# Design review: an antibody Fv against RNA polymerase subunit omega

An arginine projects from a helix of the target, DNA-directed RNA polymerase subunit omega from Pseudomonadota, into the loops of an antibody Fv. Every structure and effect described here is computed, and none comes from measurement.

Target sequence: MARVTVEDCLEHVANRFELVMVATKRARDIAVRGEQPLVEWENDKPTVVALREIAQGLITPEMLDKD

Starting design: VH: EVQLVQSGAEVKKPGSSVKVSCKASGYTFGGTYYSWVRQAPGQGLEWMGEIFTYEGRTYYAQKFQGRVTITADESTSTAYMELSSLRSEDTAVYYCARDWEGYVPFAYWGQGTLVTVSS VL: NFMLTQPHSVSESPGKTVTISCTRSSGRIKKYITQWYQQRPGSAPTTVIYRNDKKPSGVPDRFSGSIDSSSNSASLTISGLKTEDEADYYCQSTESGPDDHVFGGGTKLTVL

Backbone model:
């Protein structure tokens, strides 16, 4: 099964450091704060679900800064 | 493995402030949430607030809003909690706690810092 | 704002099974994550259950967590009780919006 790649994510965030920070913040939202993932869980841990969302352009740094 | 080491016990007078430090070792890559939780003698755990260190964004329990300030210094891997206008009912053990990968809050705990407020 | 209600104390004999309940006052228990912490006297809390039913490395298989939507509660179950399980146990959860973490009042487990 093809999984998410860093290169896919970097089309939507500035660099690898920002990628990890956005994925961490999003993982908190869907795992702790009861927000719905925008992709299927597929038995992935929350950080991987967040990375798949970022790779698809569904979650961006700007969207999370509005909290 | 992340280890959290807190500053030592303090005795304070009513009306003063206290600042407790929490130094992390074994830093992991990624954003980090540091939370502060207190426990009065014989009582349960009470969440005070947290900071997301990447952005410096803080979240405070309503009960402590205006009296608590949480900060972090990434260069020393240290979080701080300052509580002002101390009263005797603030006597408690103050714990810092840190997430694992964002989505497991309170995954690592410091040893606790006893703050005694007495006249 | 919501509360998590736990029994004040529970007790059971070594080798038996105990279940500690944690009832959520508002919001659906299934929507939010419930976690469990063990605190031995004089020590900091440690995680025994995260994300409802998952165990960190090093937590014995006899510990398990579950959710019951009909009673809007979570449960920590400890089978094959040992005297070292004697501790205070806290549930913890949150709600949507700003981080508002809430701990239950705690349950003292006595192993007789």
């Amino acid at each position: 099964m093809a999984r998410v790649t860093v290169e896919d994510c970097l089309e939507h965030v500035a660099n690898r450091f920002e990628l990890v920070m956005v994925a961490t913040k999003r993982a908190r939202d869907i795992a702790v704060r009861g927000e719905q993932p925008l992709v299927e869980w597929e038995n992935d841990k929350p950080t991987v679900v967040a990375l798949r969302e970022i790779a698809q352009g569904l979650i961006t740094p700007e969207m999370l800064d509005k909290d | 493995e992340v280890q959290l080491v807190q500053s030592g016990a303090e005795v304070k007078k009513p009306g003063s402030s206290v600042k407790v430090s929490c130094k992390a070792s074994g830093y992991t890559f990624g954003g980090t949430y540091y939370s502060w939780v207190r426990q009065a003698p014989g009582q349960g755990l009470e969440w005070m607030g947290e900071i997301f260190t990447y952005e410096g964004r803080t979240y405070y329990a309503q009960k402590f809003q205006g009296r608590v300030t949480i900060t972090a210094d990434e260069s020393t891997s240290t979080a701080y909690m300052e509580l002002s206008s101390l009263r005797s009912e603030d006597t408690a053990v103050y714990y810092c706690a840190r997430d694992w990968e964002g989505y497991v809050p309170f995954a690592y705990w410091g040893q606790g810092t006893l703050v005694t407020v007495s006249s | 704002n919501f509360m998590l209600t736990q029994p004040h104390s529970v007790s059971e004999s070594p080798g038996k099974t105990v279940t500690i309940s944690c009832t959520r006052s508002s919001g659906r228990i299934k929507k939010y994550i419930t976690q469990w912490y063990q605190q031995r006297p004089g020590s900091a809390p440690t995680t025994v259950i995260y994300r409802n039913d998952k165990k960190p490395s090093g937590v014995p298989d006899r510990f398990s967590g579950s959710i019951d939507s009909s009673s809007n509660s979570a449960s920590l179950t400890i089978s094959g009780l040992k005297t070292e399980d004697e501790a205070d146990y806290y549930c913890q959860s949150t709600e949507s919006g700003p981080d508002d973490h809430v701990f239950g009042g705690g349950t003292k487990l006595t192993v007789l």

That arginine is R28, with F17, M21 and K25 to one side and A31, V32 and R33 to the other. Binder residues are labelled heavy-chain or light-chain and numbered sequentially along each chain; unlabelled residues are the target's. Each variant is compared with its parent, the best design so far.

1. With heavy-chain D99H, predicted binding comes out far weaker than for the parent. The CDR-H3 aspartate only grazes R28, yet the variant has no reliable pose. Losing a negative charge near the arginine is a plausible cause.

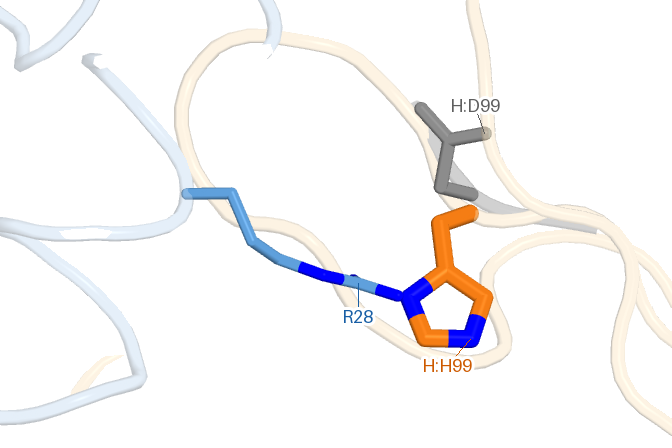
Heavy-chain D99H is overlaid on the parent's pose near R28, with the old side chain gray, the new one orange and the target blue. Each close-up shows one of several predicted models, with close polar atoms joined by dashes; only those that persist from model to model count as bonds in the text.

2. Heavy-chain R57E/light-chain I33S sharply worsens predicted affinity. In the parent, the arginine hydrogen-bonds to the D65 backbone, despite the like charge of nearby K25, and the isoleucine brushes A31 and V32. The variant cannot be placed confidently, and either substitution could be responsible.

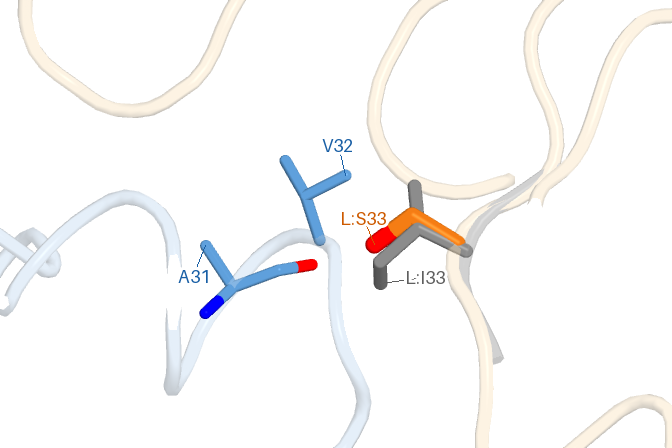
Light-chain I33S is overlaid on the parent's pose beside A31 and V32.

3. Incorporating light-chain T94F is expected to leave affinity about the same. Both side chains rest against V32 from CDR-L3. Light-chain D99 loses its salt bridges to R28 and R33, and the heavy-chain G102 backbone loses its hydrogen bond to R28, with little net effect. The parent stays.

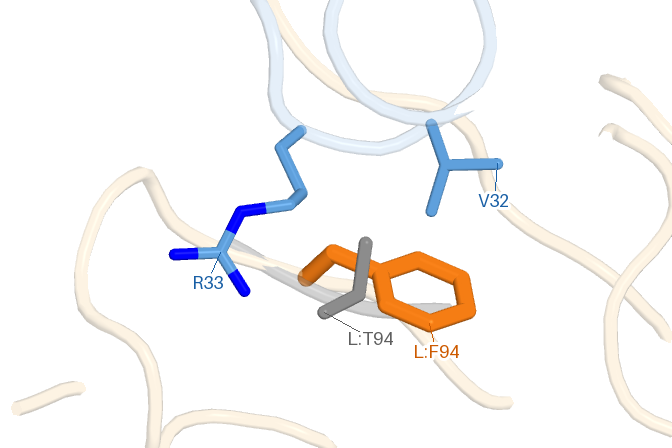
Light-chain T94F is shown with V32 and R33.

4. Here light-chain D99P is examined, and predicted binding is enhanced. Salt bridges to R28 and R33 give way to proline packing on R33. Proline may stiffen CDR-L3, or the bridges may scarcely repay the cost of stripping water from the aspartate. This variant becomes the parent.

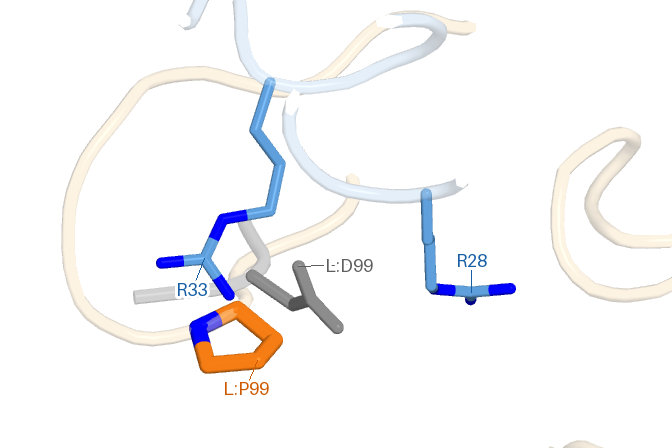
Light-chain D99P is shown with R28 and R33.

5. Carrying light-chain Y32H/H101A, the Fv is predicted to bind more weakly than the parent. The tyrosine lies against R33, whereas its replacement only skims V32, R33 and G34. The alanine gives up a hydrogen bond to R28. Either loss could matter, and new contacts elsewhere with K25 and V32 apparently fail to compensate.

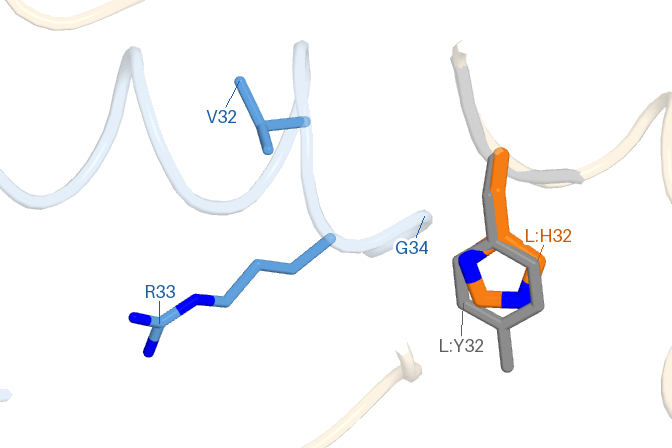
Light-chain Y32H is shown with V32, R33 and G34.

6. When heavy-chain Y33F/light-chain I33A is modelled, the complex is greatly stabilized. The aromatic ring still lies on R28, while the alanine keeps V32 contact and adds a backbone-to-backbone hydrogen bond to it. Heavy-chain E101 gains a hydrogen bond to T47, though CDR-H2 loses some packing on V20 and M21. A smaller side chain may let CDR-L1 approach more closely, but neither substitution is isolated. Both carry forward.

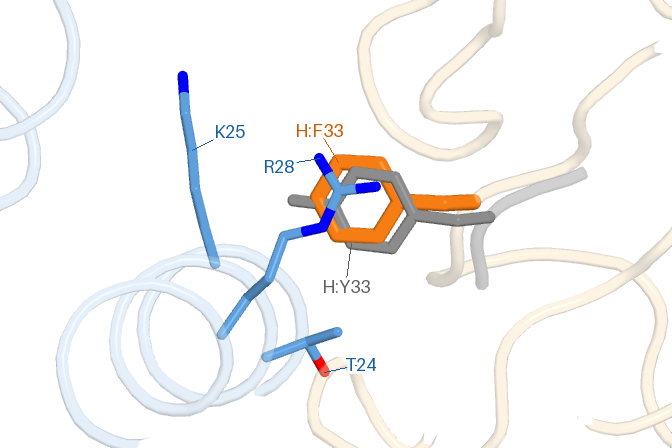
Heavy-chain Y33F is shown with T24, K25 and R28.

7. With heavy-chain Y54F/Y103I, computed binding comes out far weaker, and no dependable pose emerges. In the parent, the first tyrosine covers F17, E18 and M21, and the second covers A27, P46 and T47. Exchanging a broad ring for a branched side chain is more drastic than removing a hydroxyl, but the effects are not separated.

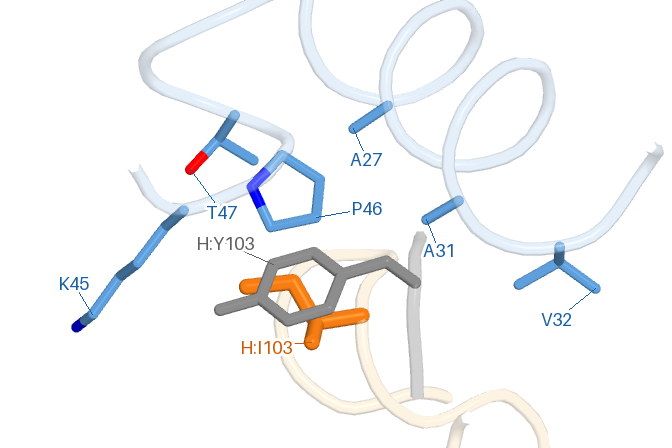
Heavy-chain Y103I is overlaid on the parent's pose near A27, P46 and T47.

8. Heavy-chain F33Y/E55N improves predicted affinity. Tyrosine returns against R28, and asparagine packs on M21, giving up the glutamate's salt bridge to K25 along with its like-charge proximity to D65. Heavy-chain Y54 reaches V20, heavy-chain R57 bonds to the L64 backbone, and heavy-chain Y59 meets D67. A neutral residue may suit these mixed charges, though the restored hydroxyl could also contribute. This variant becomes the parent.

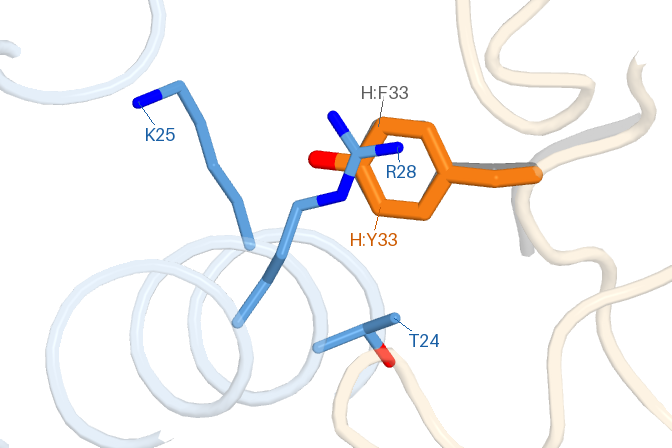
Heavy-chain F33Y is shown with T24, K25 and R28.

9. Incorporating heavy-chain Y54N is predicted to reduce affinity greatly. Asparagine still touches F17 and M21 but misses V20, and neighbouring CDR-H2 contacts with K25 and L64 disappear. This hydrophobic patch probably needs more cover than a small amide provides.

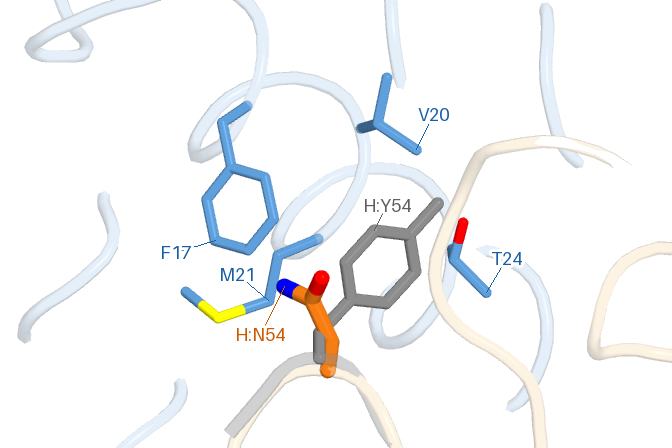
Heavy-chain Y54N is shown with F17, V20, M21 and T24.

10. Here light-chain T94Q/P99D is examined, and predicted binding is diminished. Glutamine keeps V32 contact and trades packing on R33 for a hydrogen bond. The aspartate replaces a lightly contacting proline but finds no steady partner, so its earlier salt bridges do not return. Heavy-chain N55 loses M21, and new heavy-chain salt bridges to D65 and K45 bring no rescue.

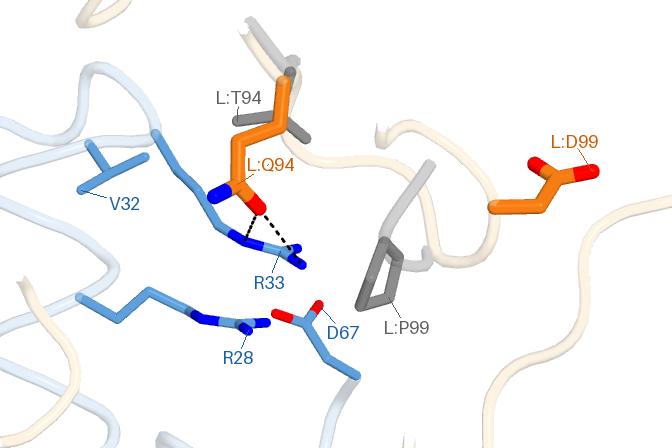
Light-chain T94Q/P99D is shown with R28, V32, R33 and D67.

11. Carrying heavy-chain N55D/light-chain A33S, the Fv is expected to be a weaker binder. Aspartate exchanges M21 packing for a K25 salt bridge, while heavy-chain R57 leaves L64, pairs with D65 and sits near the positive K25. Serine keeps the backbone bond to V32 but loses its packing there. Nonpolar contact may be worth more here than added charge pairs.

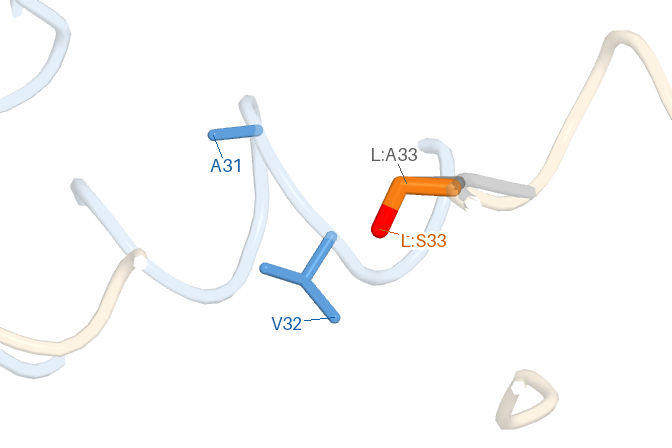
Light-chain A33S is shown with A31 and V32.

12. When heavy-chain D99I/light-chain E95Y is modelled, the complex is strongly destabilized and its pose is uncertain. In this parent the aspartate forms a salt bridge with R28, which isoleucine cannot do. The glutamate binds R33 through its own backbone, so the lost bridge is the likelier, though unproven, cause.

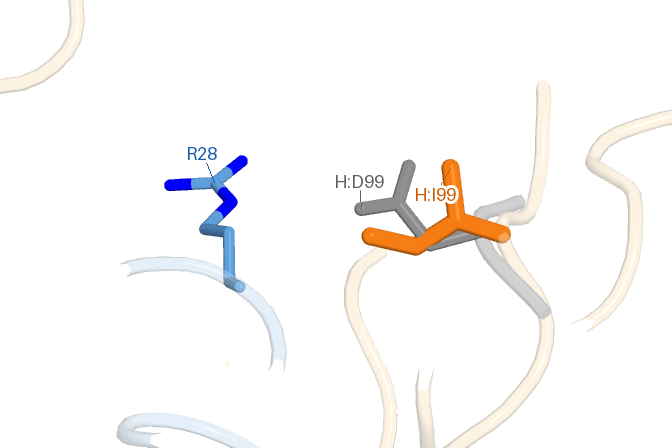
Heavy-chain D99I is overlaid on the parent's pose near R28.

13. With heavy-chain N55Y, predicted binding comes out weaker. Tyrosine touches M21 as asparagine does, but other CDR-H2 residues lose V20, L64 and D67. The bulkier ring probably disturbs how the loop sits.

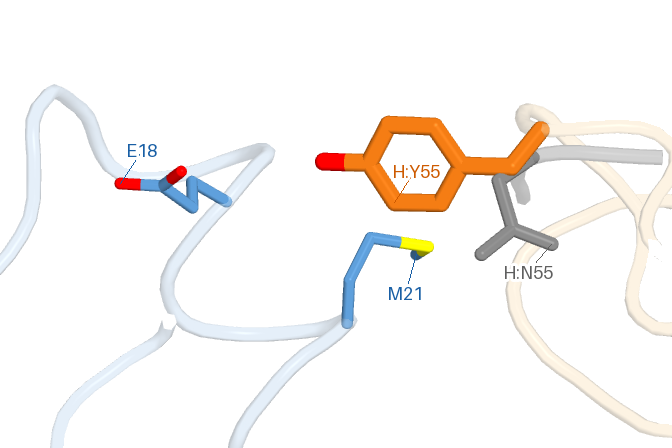
Heavy-chain N55Y is shown with E18 and M21.

14. Light-chain Y32D worsens computed affinity. The tyrosine lies across R33 and G34, which aspartate hardly reaches, and light-chain K31 also loses G34. Despite the neighbouring arginine, a broad ring seems more useful here than a negative charge.

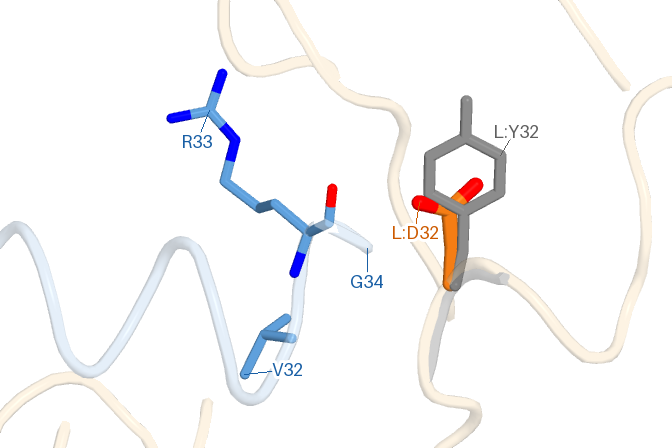
Light-chain Y32D is shown with V32, R33 and G34.

15. Incorporating heavy-chain Y54F/light-chain G97R is predicted to leave affinity essentially unaltered. Phenylalanine keeps F17, V20 and M21 and adds T24, suggesting that the hydroxyl is dispensable. The arginine rests on D67, and the glycine's backbone bond to R33 passes to light-chain S96. Offsetting effects remain possible, and the parent stays.

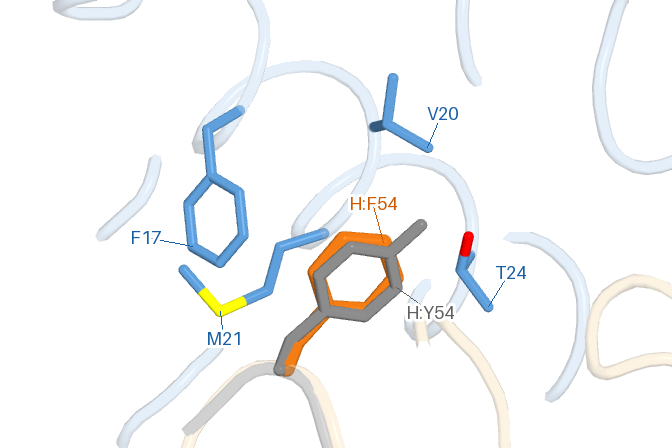
Heavy-chain Y54F is shown with F17, V20, M21 and T24.

16. Here heavy-chain Y54F/D99S is examined, and predicted binding is greatly diminished, with no trustworthy pose. The phenylalanine covers the hydrophobic patch in variant 15, so suspicion falls on the serine, which cannot keep the salt bridge to R28. That reading agrees with variants 1 and 12.

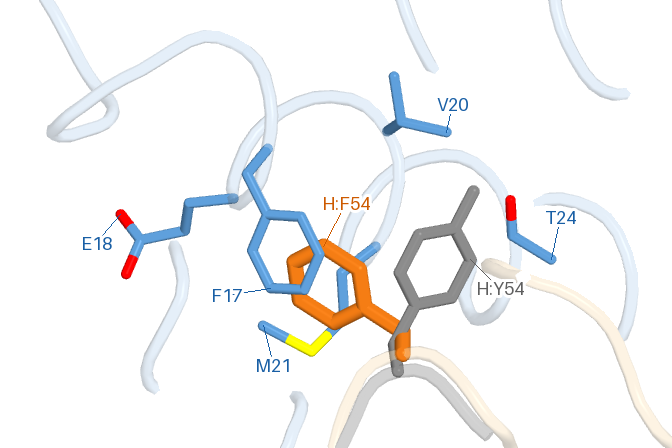
Heavy-chain Y54F is overlaid on the parent's pose near F17, V20 and M21.

17. Carrying heavy-chain Y33I, the Fv is predicted to be a far weaker binder. Isoleucine still touches R28, but the pose shifts and CDR-H2 loses contacts with V20, M21 and T24. A flat ring against the arginine may set the alignment of the surrounding interface.

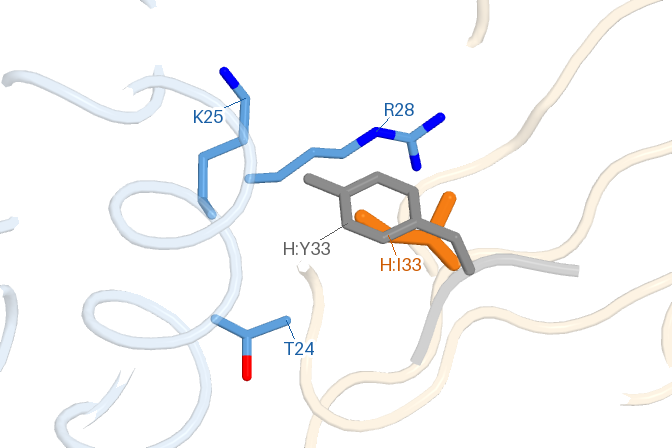
Heavy-chain Y33I is shown with T24, K25 and R28.

18. When heavy-chain Y33L/light-chain K31R is modelled, the complex is severely destabilized and cannot be placed reliably. The parent's tyrosine lies on R28 and its lysine on G34. Lysine to arginine preserves charge, so, given variant 17, loss of the ring is the more probable cause.

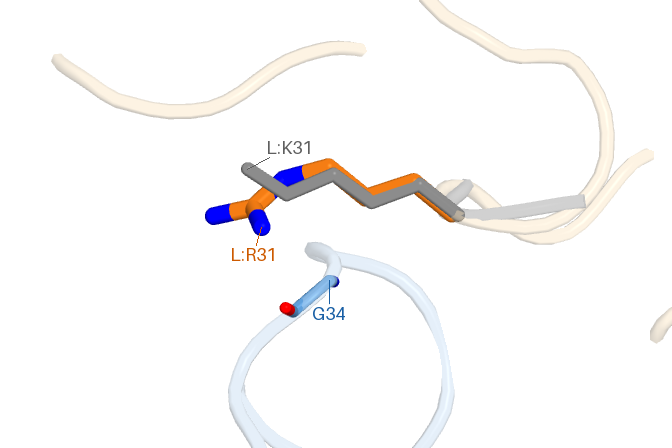
Light-chain K31R is overlaid on the parent's pose beside G34.

The best design overall is variant 8: VH: EVQLVQSGAEVKKPGSSVKVSCKASGYTFGGTYYSWVRQAPGQGLEWMGEIFTYNGRTYYAQKFQGRVTITADESTSTAYMELSSLRSEDTAVYYCARDWEGYVPFAYWGQGTLVTVSS VL: NFMLTQPHSVSESPGKTVTISCTRSSGRIKKYATQWYQQRPGSAPTTVIYRNDKKPSGVPDRFSGSIDSSSNSASLTISGLKTEDEADYYCQSTESGPPDHVFGGGTKLTVL

It differs from the start by heavy-chain E55N and light-chain I33A/D99P. Its modelled interface is confident, and its predicted binding is far stronger.

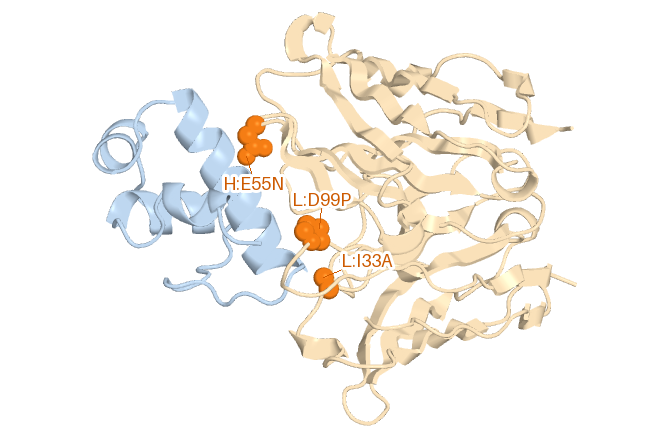
The whole complex shows the target in pale blue and the binder in pale orange, with side chains that differ from the start as orange spheres.

The predictions favor surrounding R28 with an aromatic ring at heavy-chain 33, an aspartate at heavy-chain 99 and a hydrogen bond from light-chain H101. Heavy-chain E50 adds another salt bridge but is never varied. On either side, they favor an aromatic at heavy-chain 54 over F17, V20 and M21, and tyrosine at light-chain 32 over R33 and G34. Heavy-chain Y103 covers A27, A31, P46 and T47, though its only replacement is part of a pair.

Compact, uncharged residues are favored around these contacts: asparagine at heavy-chain 55, proline at light-chain 99 and, on the evidence of paired substitutions, alanine at light-chain 33. The predictions argue against removing the heavy-chain 99 charge, replacing the interface rings with aliphatic or small polar side chains, crowding heavy-chain 55, or giving up packing for peripheral salt bridges.